# Designing a minibinder against an Alkanindiges PadR domain

The target, an Alkanindiges PadR N-terminal domain-containing transcription regulator (possibly just one domain of it): MVSESALPAGSKQRGFGHGGLRLVLLTLINEQPRHGYDLIKAVEELTSGHYRPSAGMVYPLLNQLVDQGLISAESTALDENKKQVYAIQTAGKKLLTDESLRVEHIFARVRQRAKQPVQVTRAIENFKLAVRLKLGNEVLTAVQASQLTEILDHAVRQIEQL

The starting binder, 87 residues long: SEEEELIKQGKIVQAMFYLLLKKQGKLEEVKKNPQLDKDMFEEFLEDADEVMQQLGITNSVEALKLVAKEYDVDFDQFLKEFEESQQ

The two are predicted to dock like this:
């Protein structure tokens, strides 16, 4: 897709890794029915503030989960403006069971990351974005490739000495 | 109605994702592989969100206009066709 031409698979760094936000949303909905904004808040709370997904991230994923029959979207007579309540369906429970090891790894990673100051997380994300944009906008010359490699190697050496 | 708008915007984003896959010749492969479909859609969303943050854009539909321009997609025509398909 947008990043496919410039970066290898597995370069995603936000939130929970490749496909992880879908599983987190599904897990939260399995715990109890929830509104979309409640899910955004719940993800932020789950990550101790390290990650707050935008509505632009969450609602397309919820639409996909509904389309796939993993959750339902229900309005109640008591909801203002007919707000949607998302509830787990049998297929969604099955998916979570089938992916239980992945879900466990995601939550273990979340707990581990929550031990670090949020500013470190943001610095890493900024760095990853800079690399992605550079590689996505142009093919590096041999000199530029060497320079980028040296920057990365230097950073790694410094990190190892912390 | 604010949530209804966000749900609609999410559907527009999803429709653009599949249009871009079609232009790249990848639509059939992705549709046949449910895991690839799920992973690539979330990756697409993450990419868009990162660009929005860098450019200070808070509306995902505005970000789609930029993506459409990059892929030589007429965004107004795309949106018109999407609206018609929802009726």
């Amino acid at each position: 897709m947008v990043s496919e031409s410039a970066l290898p698979a597995g370069s995603k760094q936000r939130g929970f890794g490749h496909g992880g936000l879908r599983l987190v949303l599904l897990t939260l909905i399995n715990e109890q029915p929830r509104h979309g904004y409640d899910l955004i808040k719940a993800v932020e709370e789950l990550t101790s503030g390290h990650y707050r997904p935008s509505a632009g991230m969450v609602y397309p994923l919820l639409n996909q989960l509904v389309d796939q029959g993993l959750i339902s979207a229900e309005s109640t007579a008591l909801d203002e403006n007919k707000k949607q309540v998302y509830a787990i369906q049998t297929a969604g429970k099955k998916l979570l069971t089938d992916e239980s090891l992945r879900v466990e790894h995601i939550f273990a990673r979340v707990r581990q990351r929550a031990k670090q100051p949020v500013q470190v997380t943001r610095a890493i994300e900024n760095f990853k974005l800079a690399v992605r944009l550079k590689l996505g906008n142009e093919v590096l010359t041999a000199v530029q490739a060497s320079q980028l490699t040296e920057i990365l190697d230097h950073a790694v050496r410094q990190i190892e000495q912390l | 109605s604010e949530e209804e708008e966000l749900i609609k915007q999410g559907k527009i984003v999803q429709a653009m994702f599949y249009l871009l896959l079609k232009k790249q010749g990848k639509l059939e492969e992705v549709k046949k592989n449910p895991q690839l479909d799920k992973d690539m859609f979330e990756e697409f969303l993450e990419d868009a969100d990162e660009v929005m943050q860098q450019l200070g854009i808070t509306n995902s539909v505005e970000a789609l206009k930029l993506v459409a321009k990059e892929y030589d997609v007429d965004f107004d025509q795309f949106l018109k066709e999407f609206e018609e398909s929802q009726q």

The site centres on a target helix carrying Met57, Tyr59, Pro60, Leu61 and Gln64. The binder's helix 1 lies by Tyr59 and the loop around Gln84. Its helix 3 crosses Pro60 and Met57, placing acidic residues near the target's Lys12, Arg14, Arg22 and Arg132. All structures and effects described here are computed from models of the interface, and none has been measured.

## The margins of the interface

The first design combines F17Y and L20R and is predicted to be harmful. Neither Phe17 nor Leu20, both in the binder's helix 1, touches the target consistently, yet the variant has no reliable binding pose. The contacts don't explain this, although making these positions more polar might disturb the binder's own packing.

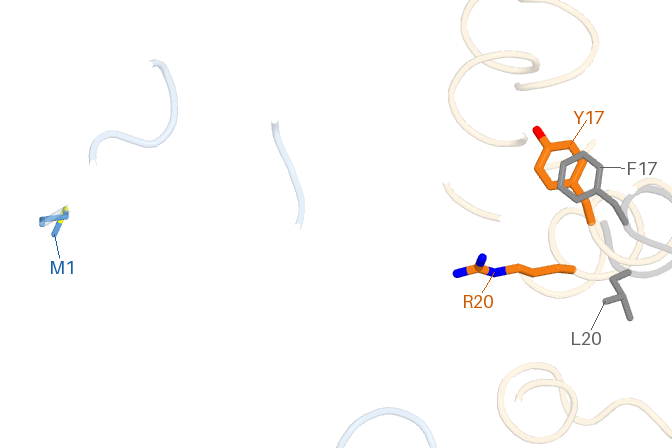
F17Y and L20R with the target's Met1, showing old side chains in gray, new ones in orange and target residues in blue. Dashes in these pictures mark polar contacts in a single prediction; only those that persist from model to model count as bonds in the text.

Q54H, also made on the starting binder, is predicted to be harmful too. Gln54 in helix 3 rests against the target's Leu129 and Leu133, and with histidine the complex cannot be placed with confidence. A rigid ring may fit there less easily than glutamine's flexible chain.

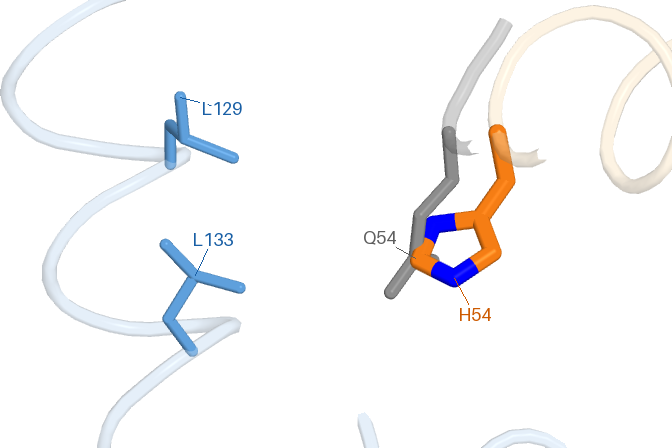
Q54H with the target's Leu129 and Leu133.

## Helix 3 across the middle of the site

L45V is predicted to be harmless, but it gains nothing and the starting binder remains the best design so far. Leu45 covers the target's Met57, Pro60 and Leu61, while the shorter valine reaches only Met57 and Pro60. Staying hydrophobic over that part of the patch appears to be enough.

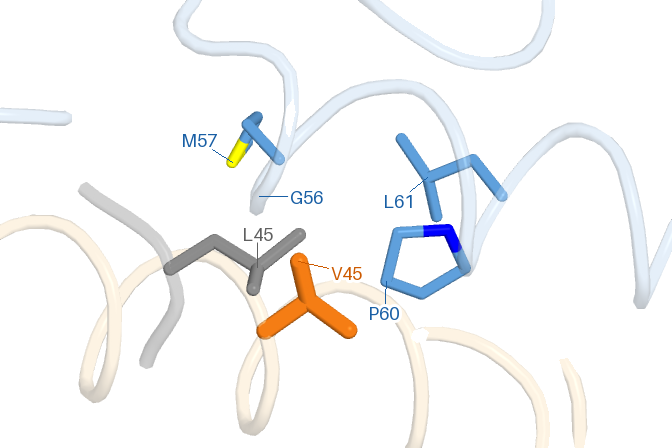
L45V with the target's Gly56, Met57, Pro60 and Leu61.

E43D comes out as harmless in the prediction and is not kept. Glu43 leans on the target's Lys12 and His18, whereas aspartate hydrogen-bonds to His18. The binder's Asp49 also picks up a hydrogen bond to the target's Tyr51. The charge is unchanged, and the rearranged contacts seem a roughly even trade.

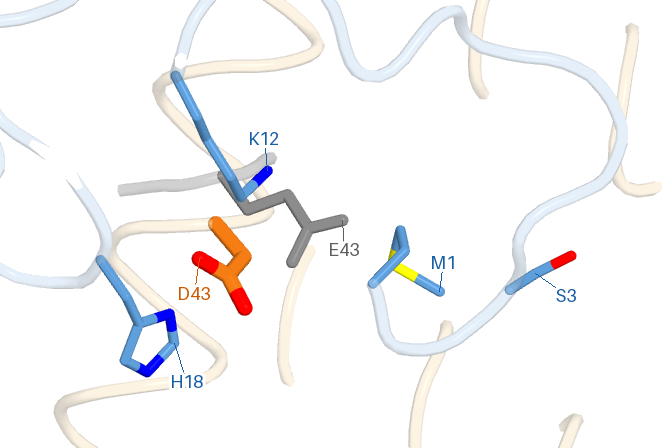
E43D with the target's Met1, Ser3, Lys12 and His18.

For D39I, the prediction is harmful. Asp39 sits against the target's His18, and isoleucine leaves the binder without a dependable pose. A branched hydrocarbon probably suits this polar, basic neighbourhood less well than a small acid.

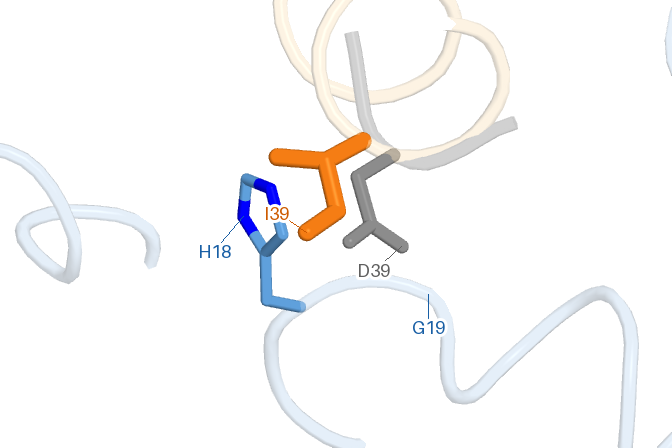
D39I laid onto the earlier design's pose, with the target's His18 and Gly19.

E42K is predicted to be harmful. Glu42 packs against the target's Gly19, Arg22 and Leu61 and hydrogen-bonds to the backbone of Leu21 and Arg22, at the start of a helix. Such positions offer free backbone NH groups, a natural home for a carboxylate. Lysine cannot accept those bonds, and no convincing pose emerges.

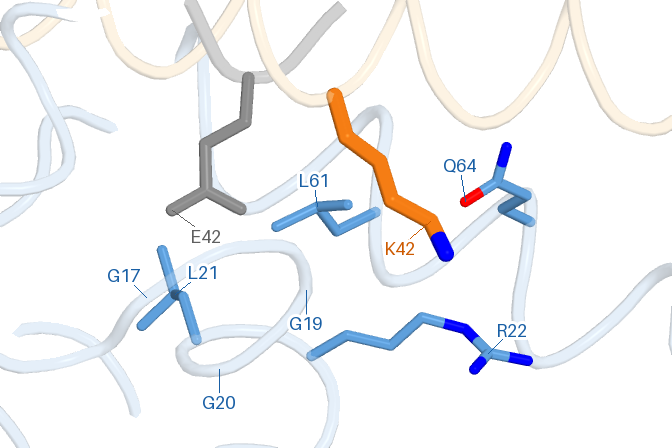
E42K among the target's Gly19, Gly20, Leu21, Arg22 and Leu61.

E42R, at the same position, is likewise predicted to be harmful, and again the pose is uncertain. Arginine donates hydrogen bonds where the target's backbone offers donors of its own, and it brings positive charge toward Arg22. Both results suggest that this spot wants an acid, though neither tests a neutral side chain.

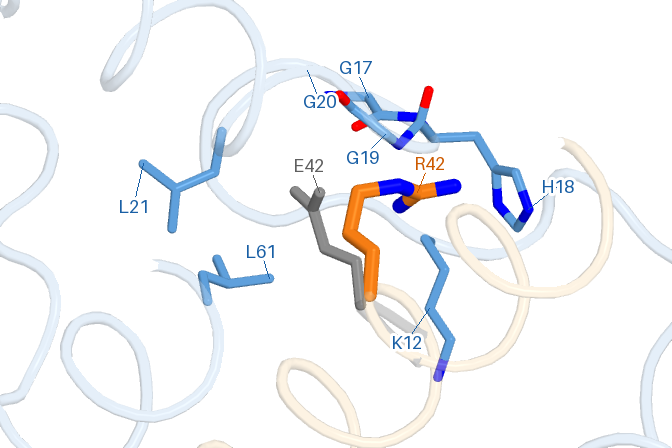
E42R laid onto the earlier design's pose, near the target's His18, Gly19, Gly20, Leu21 and Leu61.

With F41A, the predicted effect is harmful. The ring of Phe41 lies on the target's Pro60 and Gln64, and aromatic faces pack well against proline. Alanine would leave much of that surface uncovered, which may be why the variant finds no reliable pose.

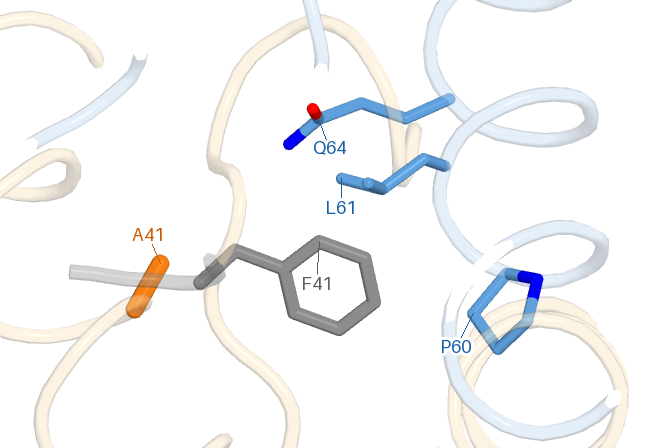
F41A laid onto the earlier design's pose, with the target's Pro60, Leu61 and Gln64.

Q14L together with F41T is predicted to be harmful. The binder's Gln14, in helix 1, only grazes the target's Asn63, Gln64 and Asp67, while threonine at 41 removes the ring from Pro60. The binding mode becomes uncertain. That fits the alanine result, but leucine beside polar residues could also contribute.

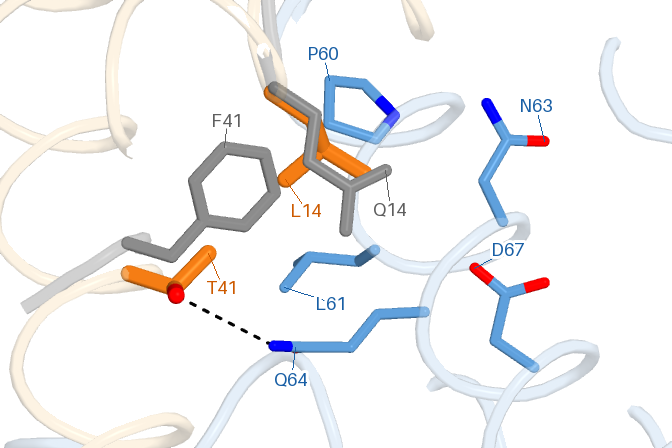
Q14L and F41T with the target's Pro60, Leu61, Asn63, Gln64 and Asp67.

Pairing Q14T with D49I is also predicted to be harmful, with no trustworthy pose. The binder's Asp49 forms a salt bridge with the target's Arg14, hydrogen-bonds to Ser54 and touches Met57. Isoleucine can make neither polar interaction, a plausible cost, although it cannot be separated from the change at the lightly engaged Gln14.

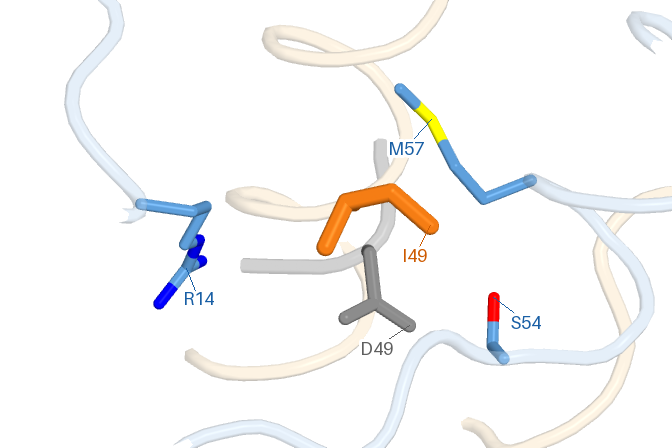
D49I with the target's Arg14, Ser54 and Met57.

## The start of helix 1 and the far end of helix 3

E3D is predicted to be helpful and replaces the starting binder as the best design so far. Like Glu3, aspartate hydrogen-bonds to the target's Tyr59 and the backbone of Gln84 and packs against Lys83, though it loses the packing on Tyr59 and Gln84. A shorter side chain may hold the same bonds with less flexibility to give up.

Elsewhere, the binder's Leu6 loses contact with the target's Tyr37, and its Lys38 moves away from the like-charged Arg22. That relief of repulsion could be part of the gain.

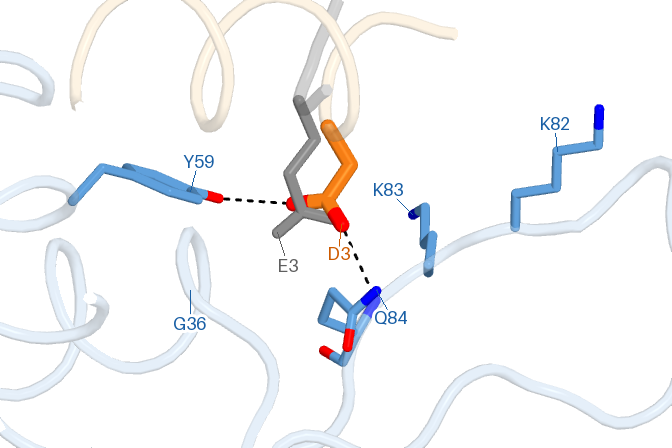
E3D with the target's Gly36, Tyr59, Lys82, Lys83 and Gln84.

Adding I7T and D49Y to the Asp3 design is predicted to be very harmful. Ile7 packs on the target's Tyr59 and Gln84, and Asp49 here bonds to Ser54 and touches Met57. Threonine offers less hydrophobic surface, while tyrosine puts a large ring where a small acid sat. Either could account for the loss of a credible pose.

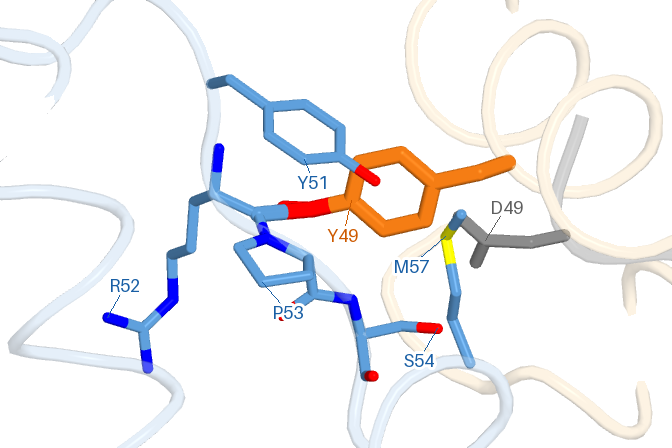
D49Y with the target's Tyr51, Arg52, Pro53, Ser54 and Met57.

D47N is harmless by prediction, leaving the best design so far unchanged. Asp47 makes a salt bridge with the target's Lys12, whereas neutral asparagine merely brushes Val2. The bridge seems dispensable, as exposed ion pairs often are.

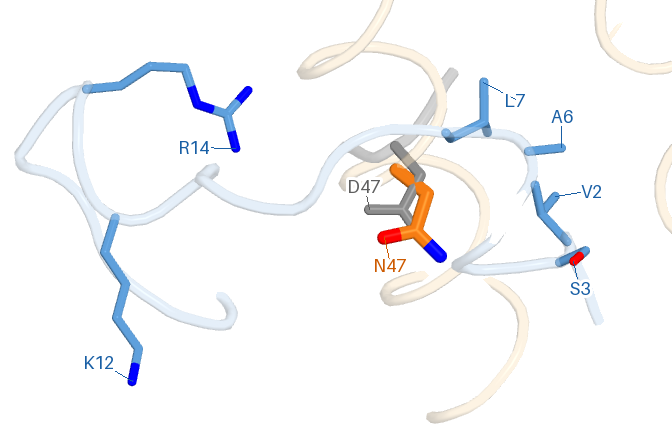
D47N near the target's Val2, Ser3, Lys12 and Arg14.

The combination of E4G and L6V is predicted to be strongly harmful, and the binder has no well-defined pose. Glu4 touches the target's Lys82, and Leu6 packs against Ala55 and Tyr59. Valine shortens that hydrophobic reach, and both replacements favor helices less than the originals do. The start of helix 1 may loosen, but neither mutation is tested alone.

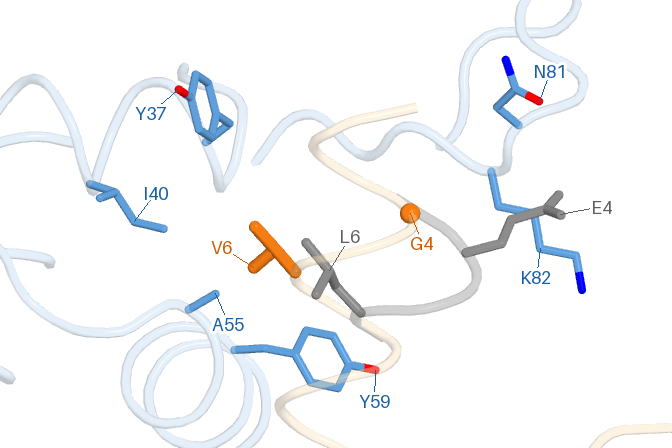
L6V and E4G near the target's Tyr37, Ala55, Tyr59 and Lys82.

## Around the target's Leu21 and Arg22

E4Q plus E46F is predicted to be very helpful, and both mutations join Asp3 in the best design so far. Glu46 had a salt bridge to the target's Arg14 and packed on Met57. Phenylalanine instead nestles among Gly10, Ser11, Phe16, Leu21, Tyr51 and Met57. Gln4 only skims the target's Lys82 and Gln84, where Glu4 had packed on Lys82.

The pose also shifts. The binder's Glu2 and Leu6 reach the target's Tyr37, Lys38 returns to Arg22, and Asp47 loses its bridge to Lys12. Burying an aromatic ring among hydrophobic residues is the likeliest source of the gain, but the paired mutations and the movement leave the credit unsettled.

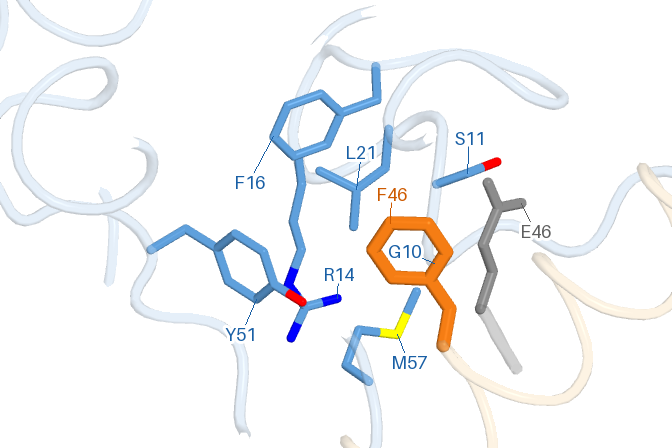
E46F with the target's Gly10, Ser11, Arg14, Phe16, Leu21, Tyr51 and Met57.

On that background, K38M is predicted to be very helpful and is carried forward. Lys38 packed against the target's Arg22 and Gln68, with a backbone hydrogen bond to Arg22. Methionine keeps the packing and extends it to Gln64 and Leu70, without putting positive charge beside the arginine.

The binder's Gln14 now hydrogen-bonds to the target's Asn63 and Asp67, while the Tyr37 contacts and a bond from the binder's Glu43 to Ser11 disappear.

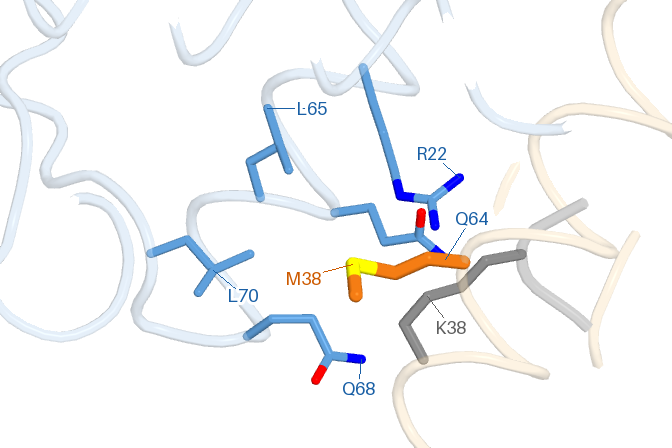
K38M with the target's Arg22, Gln64, Leu65, Gln68 and Leu70.

M38G is predicted to be harmless, with no improvement, so methionine stays. Glycine makes only glancing contact with the target's Arg22, Gln64 and Gln68. The binder's Asp39 and Glu42 lose their salt bridges to Arg22, while its Pro34 gains a backbone hydrogen bond to Gln68. Since glycine does about as well, the benefit of K38M probably comes more from removing lysine than from methionine's packing.

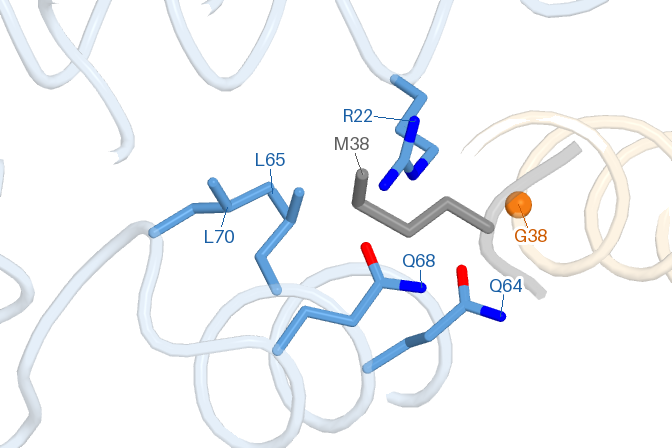
M38G with the target's Arg22, Gln64, Leu65, Gln68 and Leu70.

## The whole interface

The best design overall carries E3D, E4Q, K38M and E46F. It is predicted to be far better than the starting binder, and its interface is modelled with confidence.

Its sequence: SEDQELIKQGKIVQAMFYLLLKKQGKLEEVKKNPQLDMDMFEEFLFDADEVMQQLGITNSVEALKLVAKEYDVDFDQFLKEFEESQQ

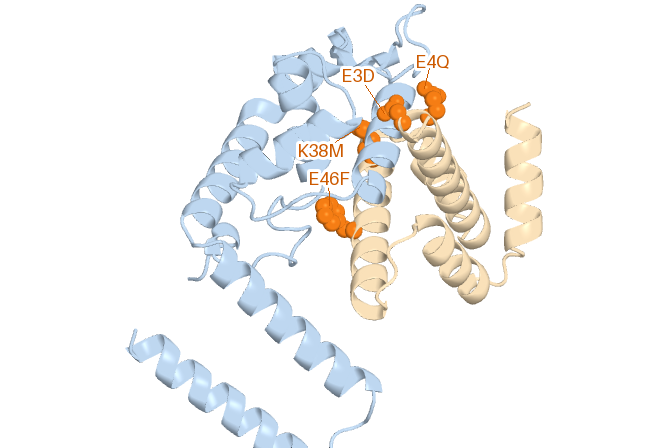
The final complex, with the target in pale blue, the binder in pale orange and side chains that differ from the start as orange spheres.

The predictions favor a hydrophobic stripe along the binder's helix 3. Phe41 covers the target's Pro60, leucine or valine at 45 covers Met57 and Pro60, and Phe46, which arrived together with Gln4, ends up against Gln13, Arg14, Leu21 and Met57. Beside that stripe, they favor Glu42 bonded to the target's backbone from Gly20 to Arg22, an acid at 39 and an uncharged residue at 38.

In helix 1, the models prefer Asp3 for the bonds to the target's Tyr59 and Gln84. Leu6 and Ile7 against Tyr59, Gln14 by Asn63 and Asp67, and helix 3's Asp49 by Met57 are sensible to keep, though each was changed only in a pair. Positions 43 and 47 tolerate conservative swaps.

The predictions argue against positive charge at 38 or 42 near the target's Arg22, a small residue at 41, isoleucine at 39, histidine at 54, and making 17 and 20 more polar together.